Engineer: The target is a FeoA family protein from Pumilibacter: MTLLDAQVNTKYKVCGVSGEGNARRRLLDMGFTPECSLYIAGVAPMGGTVLVGLRGFLVALREDAASLIQIKAAS

The starting binder is a nanobody, numbered sequentially along its chain: QVQLAESGGGLVQAGGSLRLSCAASGRTDSIYNMGWFRQAPGKERDFVAGIRLSNGRLYYADSVKGRFTITRDNYKNTLYLQMDSLKPEDTAVYYCKGEVKTPDVVLAEDVWGQGTLVTVSS

Backbone model:
């Protein structure tokens, strides 16, 4: 499942980041790495933007970036 | 950069109509969602209506469905909000919001207009 499939206010762990090129590299650099914990703080009313809690920060991701992040239940 | 400018606010009697405009300028090709929010005195800014530009899907808050209509002029990069059957509870400052791609390949940014006041008298 990807970050786009995640439920609001639910915790997950990253499995990995798919894709290639600059988006994948940028997501890994931000800390979307295997076993990293995250949660979905919100989604835009129209969709297309996902607000993610990561390492104590809130990050607004575009939908196409969020679709690259593979996740699993937090244990 | 993206800039949004609202217009069309004013004073109208209950049951009346207004049309708001939100003109986008700058890097308008970076906008992927546009919408209207409103804030009444002492309240939070609430979603009113919007459009997801990738598929053209329209979204309306339950409180405005059937009364408000979103339209868009693709050539002018302008979003319109037609407000019909206005009620005193629609009184608020209306803000246009754009959700935009940033130079960062994964991040999004919100851009807001300055707001336009709509007052609906009974």
């Amino acid at each position: 499942m990807t970050l786009l499939d995640a439920q609001v206010n639910t915790k997950y762990k990253v499995c990995g980041v798919s894709g290639e090129g600059n988006a994948r590299r940028r997501l890994l650099d931000m800390g979307f790495t295997p076993e990293c914990s995250l949660y979905i703080a919100g989604v835009a009313p129209m969709g297309g933007t996902v607000l993610v809690g990561l390492r104590g920060f809130l990050v607004a991701l575009r939908e196409d970036a969020a679709s690259l992040i593979q996740i699993k239940a937090a244990s | 950069q993206v800039q949004l400018a609202e217009s069309g606010g004013g004073l109208v009697q209950a049951g009346g109509s207004l049309r708001l405009s939100c003109a986008a300028s700058g890097r308008t090709d970076s906008i992927y969602n546009m919408g209207w929010f409103r804030q009444a005195p002492g309240k939070e800014r609430d979603f009113v209506a919007g459009i997801r530009l990738s598929n053209g899907r329209l979204y309306y808050a339950d409180s405005v469905k059937g009364r408000f209509t979103i339209t868009r002029d693709n050539y002018k990069n302008t979003l319109y909000l037609q407000m019909d059957s206005l009620k005193p509870e629609d009184t608020a400052v209306y803000y246009c919001k754009g959700e935009v791609k940033t130079p960062d390949v994964v991040l999004a940014e919100d851009v807001w207009g300055q707001g336009t006041l709509v007052t609906v008298s009974s």

How does it sit?

Analyst: Every structure and outcome here is computed, not measured. The binder's CDR3 pairs its backbone with target strand residues A60 and R62 and lies against the helix carrying target N22, A23, R26 and L27. CDR1, CDR2 and framework residues F37 and F47 gather around the target's P45–M46 loop. Binder D104 and R52 form salt bridges with target R26 and E63, respectively. Each trial builds on the best design so far, the template.

Engineer: Does I51→F in CDR2 with D104→L in CDR3 make a stronger or weaker candidate?

Analyst: Far weaker, by prediction, with no reliable pose. Binder I51 only grazes target M46, but D104 pairs with target R26. Leucine cannot form that salt bridge, which may contribute.

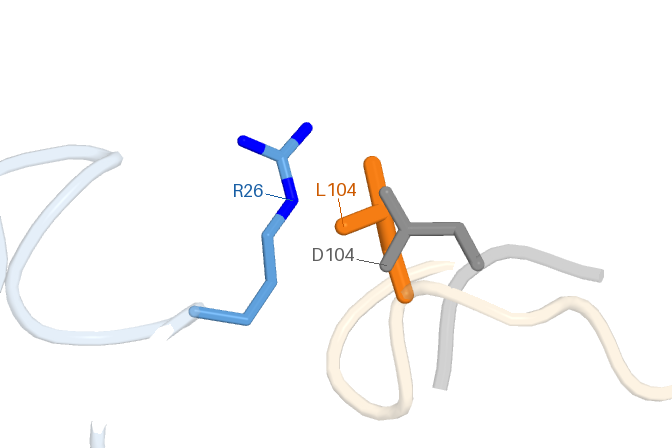
D104→L overlaid on the earlier pose beside target R26, with the old side chain gray, the new one orange and target residues blue. In every panel, a dashed line is a polar contact in that particular model; a bond that most other predictions lack is treated as absent in the text.

Engineer: Is G35→S in CDR1 with V105→P in CDR3 worse than the template?

Analyst: No, it is predicted to be better, and becomes the template. Serine packs against target M46, which glycine hardly reached. Proline keeps valine's contacts with target N22, A23 and R26 and its backbone hydrogen bond to R62, perhaps while stiffening the loop. Either substitution could outweigh binder Y59 losing its hydrogen bond to the M46 backbone.

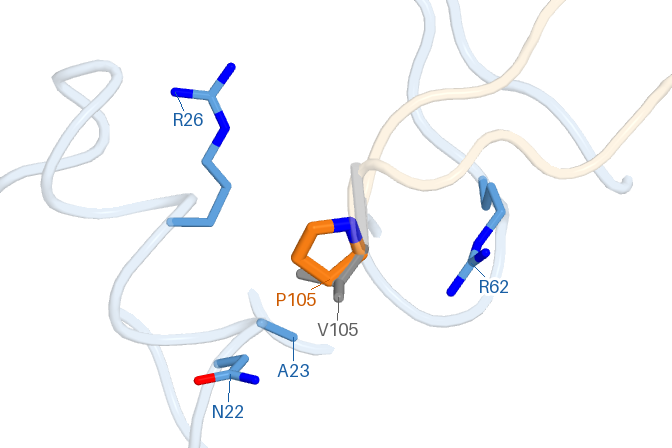
V105→P with target N22, A23, R26 and R62.

Engineer: Following S54→R in CDR2 and P105→I, how does the binder compare?

Analyst: It is expected to bind worse. Neither residue at binder position 54 touches the target consistently. Isoleucine still meets target N22 and A23 but loses the R26 packing and R62 hydrogen bond, suggesting a poorer fit along the helix.

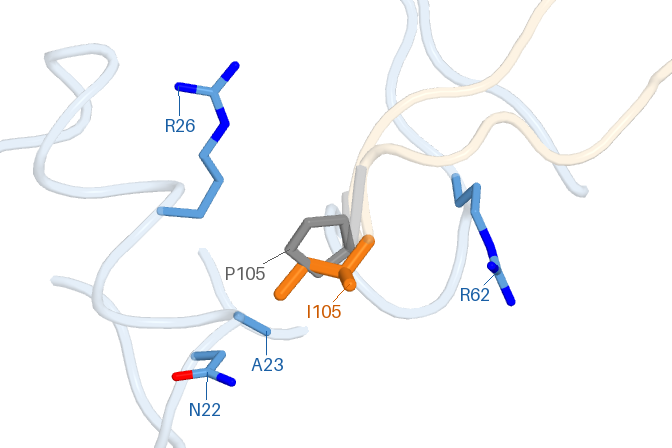
P105→I with target N22, A23, R26 and R62.

Engineer: Would G50→S and Y59→N, both in CDR2, strengthen or weaken it?

Analyst: Weaken it greatly, the prediction says, leaving its placement uncertain. In the template, Y59 rests against target M46 and G50 skims it. Asparagine offers methionine less nonpolar surface, and serine may crowd the space glycine leaves.

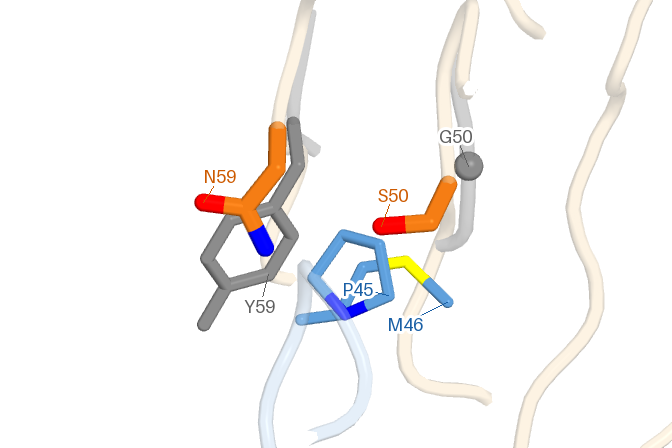
Y59→N and G50→S overlaid on the earlier pose beside target P45 and M46.

Engineer: Are I51→K and D104→Y a step down?

Analyst: Yes, modelled binding is worse, and no dependable pose emerges. Tyrosine removes the negative charge facing target R26, while lysine puts a charge at a probably inward-facing binder position. Either could hurt.

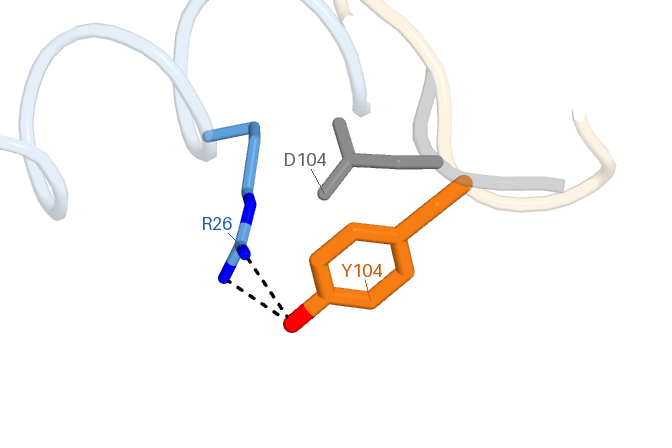
D104→Y with target R26.

Engineer: How does it compare after P105→M and V106→Q in CDR3?

Analyst: It is predicted to bind far worse, without a settled pose. The template's V106 nestles among target A23, R26, L27, L61 and A65. A polar amide probably suits that largely nonpolar pocket poorly, and methionine gives up proline's rigidity.

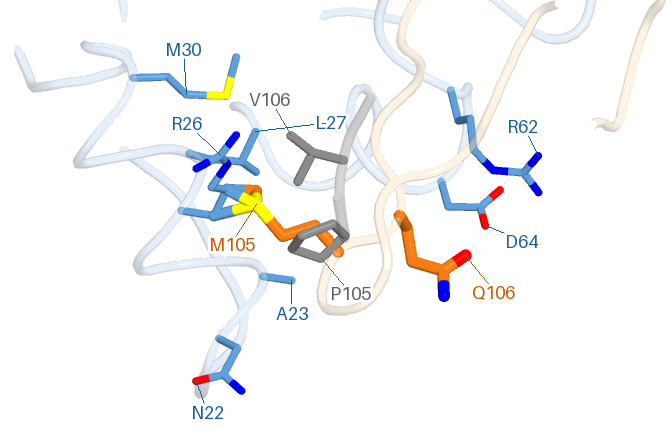
V106→Q and P105→M with target N22, A23, R26, L27, M30, R62 and D64.

Engineer: Stronger or weaker with Y59→F and D104→P?

Analyst: Much weaker, it seems; the model cannot place it reliably. Phenylalanine retains a ring that could meet target M46. Proline, though, removes the charge paired with target R26 and constrains the backbone.

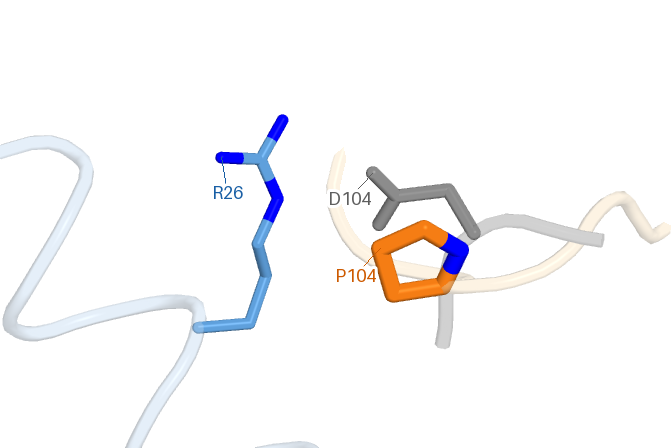
D104→P overlaid on the earlier pose beside target R26.

Engineer: Is S35→G with D104→E worse than the template?

Analyst: Yes, by prediction. Glutamate keeps the salt bridge to target R26 but loses aspartate's packing there. Glycine hardly reaches target M46, and binder F37 loses contact with target P45. Keeping the charge is not enough in this pairing, though both patches change.

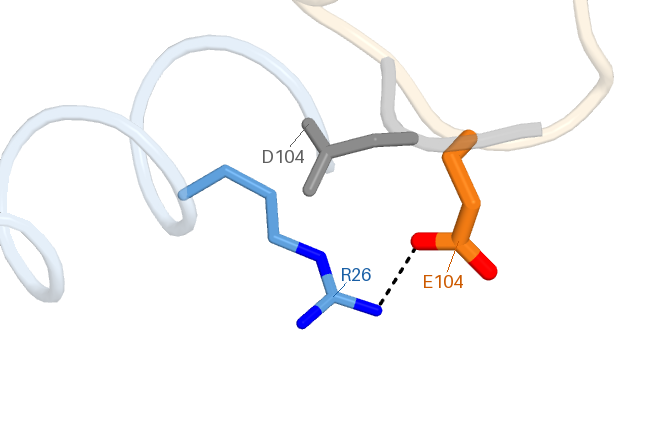
D104→E with target R26.

Engineer: Following Y59→F and V106→I, where does it stand?

Analyst: Its computed binding is worse. Phenylalanine still lies against target M46, while isoleucine keeps valine's contacts and also reaches target M30. The contacts do not explain the decline.

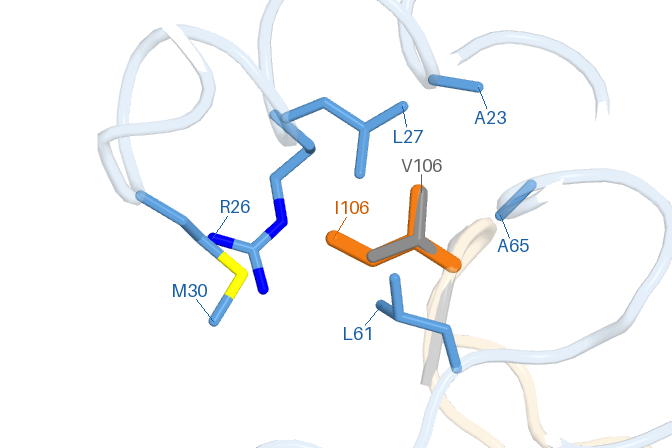
V106→I with target A23, R26, L27, M30, L61 and A65.

Engineer: Would M34→L and S35→L in CDR1 make it stronger or weaker?

Analyst: Stronger, the prediction says, and this becomes the template. Binder position 34 only brushes target M46 either way. L35 packs against M46 as serine did, plausibly offering a better hydrophobic match, though its effect is not isolated. The gain comes despite lost hydrogen bonds from binder N33 to the target's G47 backbone and from binder E99 to target T49.

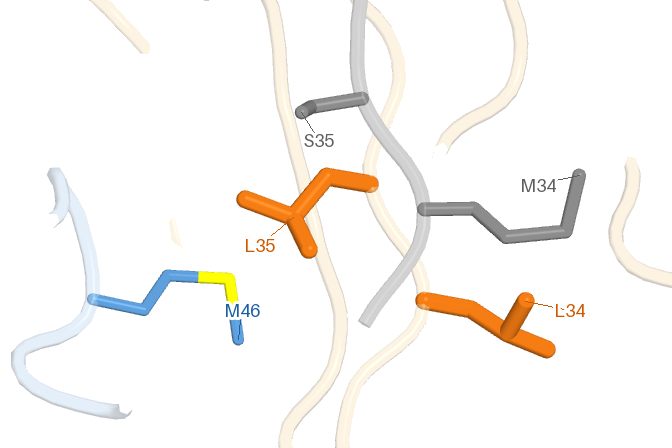
S35→L and M34→L with target M46.

Engineer: Does it do worse with Y32→T in CDR1 and D104→Q?

Analyst: Yes, far worse in the model, with no trustworthy pose. The template's Y32 hydrogen-bonds to target T49 and the G48 backbone, and lies against G48, R62 and E63. Threonine is probably too short to span these, and neutral glutamine cannot make a salt bridge with target R26.

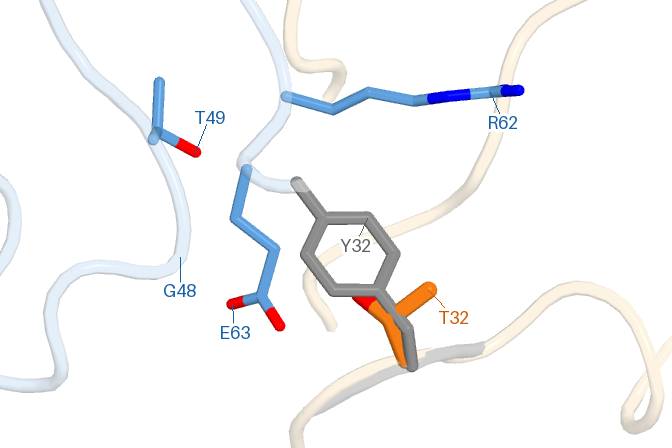
Y32→T overlaid on the earlier pose beside target G48, T49, R62 and E63.

Engineer: How does it compare following E99→N and T102→D in CDR3?

Analyst: Predicted binding is far worse, and the pose is unresolved. Binder E99 only skims target A44, G48 and T49, and binder T102 grazes target R62. Such light contacts offer little explanation; the loop's own shape may be disturbed.

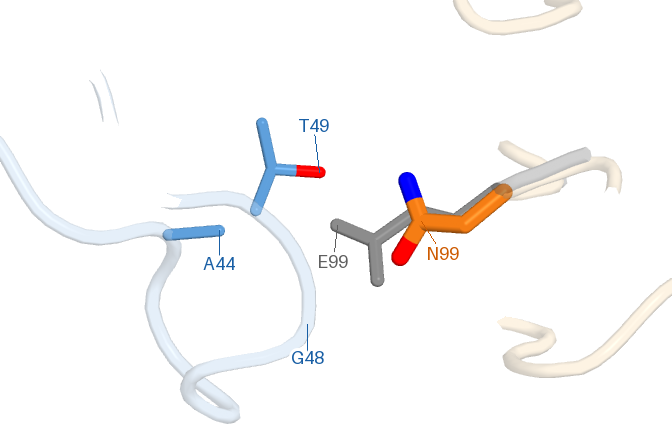
E99→N overlaid on the earlier pose beside target A44, G48 and T49.

Engineer: Is it a stronger or weaker candidate with L34→M and V106→G?

Analyst: Far weaker, by prediction, with no clear placement. Methionine was tolerated at binder position 34 earlier, so suspicion falls on glycine, which would empty the pocket by target L27 and L61 and loosen the backbone paired with R62.

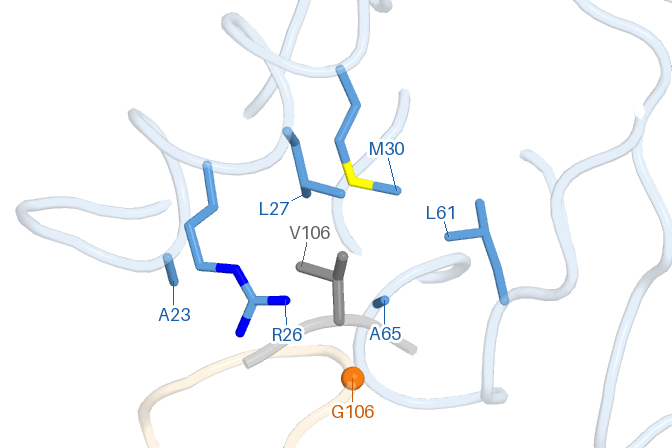
V106→G with target A23, R26, L27, M30, L61 and A65.

Engineer: Is Y32→F with V106→Y worse?

Analyst: Yes, it is expected to be far worse. Lacking the hydroxyl, F32 makes no hydrogen bonds and just packs against target T49. Y106 keeps the backbone pairing but loses target L27 and L61, as though too large to enter the pocket. The binder also loses R52's salt bridge to E63, K101's contact with R62 and P105's with N22.

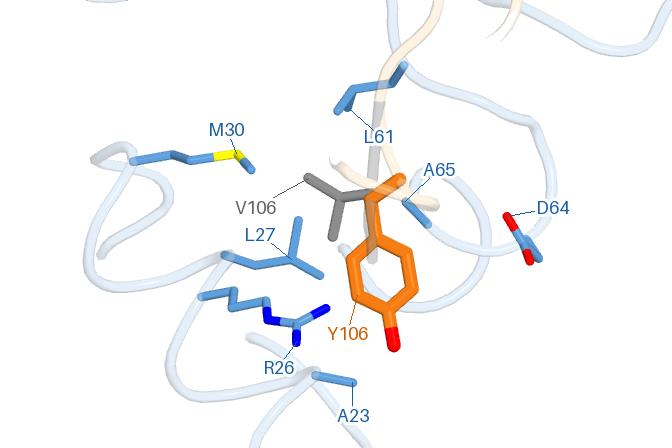
V106→Y with target A23, R26, L27, M30, L61, D64 and A65.

Engineer: Following N33→T and L35→Y in CDR1, how does it fare?

Analyst: Far worse, in predicted binding. Both positions still meet target M46, tyrosine adds target P45, and binder E99 regains its hydrogen bond to target T49. The contacts do not account for this, although the large ring might strain the fit.

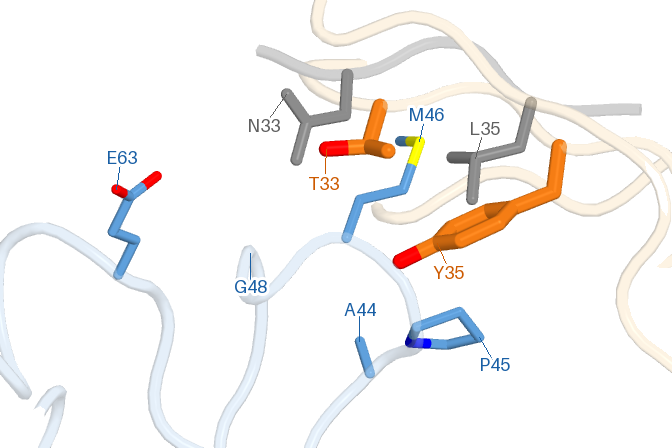
L35→Y and N33→T with target A44, P45, M46, G48 and E63.

Engineer: Stronger or weaker with G50→S and R52→Q in CDR2?

Analyst: Much weaker, the model suggests, with no firm pose. The template's R52 hydrogen-bonds to the target's M46 backbone and pairs with E63, whose charge glutamine cannot match. However, G50→S also appeared in an earlier poor trial and may share responsibility.

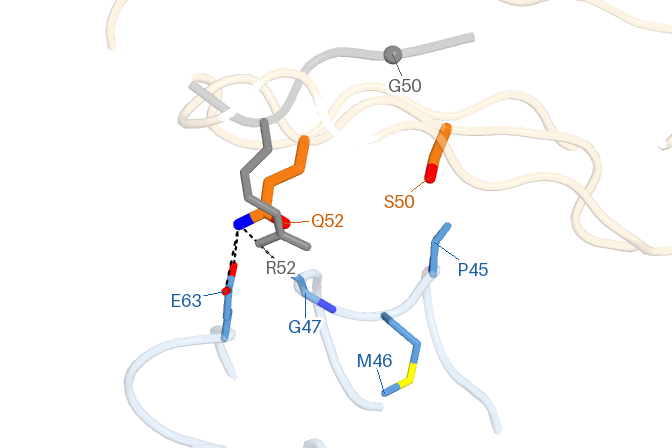
R52→Q and G50→S with target P45, M46, G47 and E63.

Engineer: Is R52→K with K101→R in CDR3 worse than the template?

Analyst: No, it is predicted to be better, and is carried forward. K52 keeps the hydrogen bond and the salt bridge to target E63, and adds packing against target M46. R101 rests against target R62 as lysine did, now with like charges close together. K52's packing is a plausible benefit, but the substitutions are not tested separately.

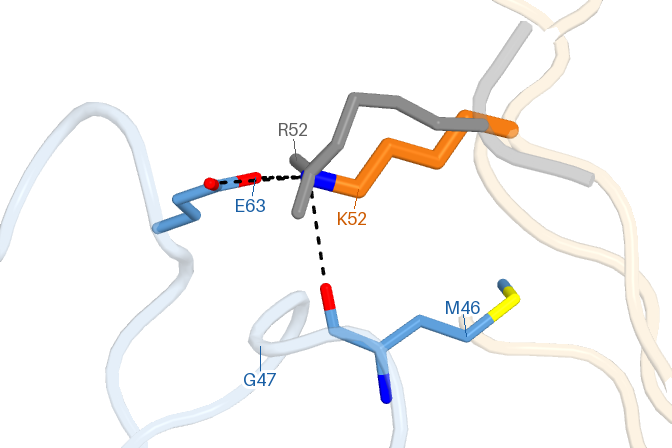
R52→K with target M46, G47 and E63.

Engineer: Which design is best overall?

Analyst: That one, carrying M34→L, G35→L, R52→K, K101→R and V105→P. It is predicted to bind far better than the start, with moderate confidence in its interface: QVQLAESGGGLVQAGGSLRLSCAASGRTDSIYNLLWFRQAPGKERDFVAGIKLSNGRLYYADSVKGRFTITRDNYKNTLYLQMDSLKPEDTAVYYCKGEVRTPDPVLAEDVWGQGTLVTVSS

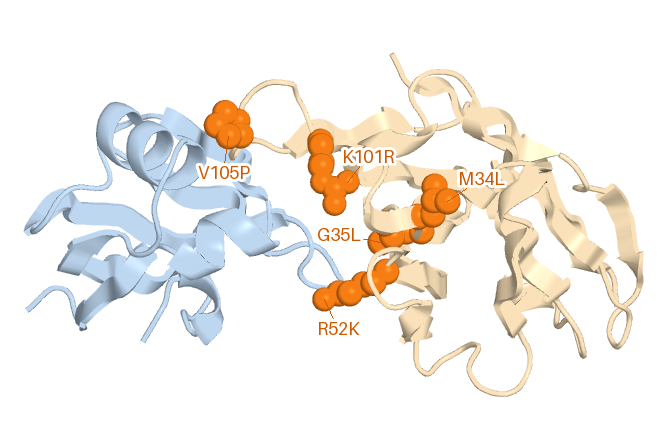
The final complex, with the target pale blue, the binder pale orange and side chains that differ from the start as orange spheres.

Engineer: What does this target want from a binder?

Analyst: The predictions favor covering two patches, though paired substitutions leave individual preferences tentative. At the target's helix and strand, they favor aspartate at binder 104 facing R26, proline at 105 against the helix, and a compact valine at 106 in the pocket by L27 and L61. The backbones of binder 106 and 108 pair with target R62 and A60.

Around target P45 and M46, they favor hydrophobic packing from binder L35, F37, F47 and Y59, tyrosine at 32 hydrogen-bonding to target G48 and T49, and a positive side chain at 52, lysine in the best design, facing target E63.

They discourage removing the charges at binder 52 or 104, giving 106 a polar, bulky or absent side chain, and placing tyrosine at 35. Even lightly contacting binder positions such as G50, E99 and T102 deserve caution, and extra contacts alone do not guarantee better predicted binding.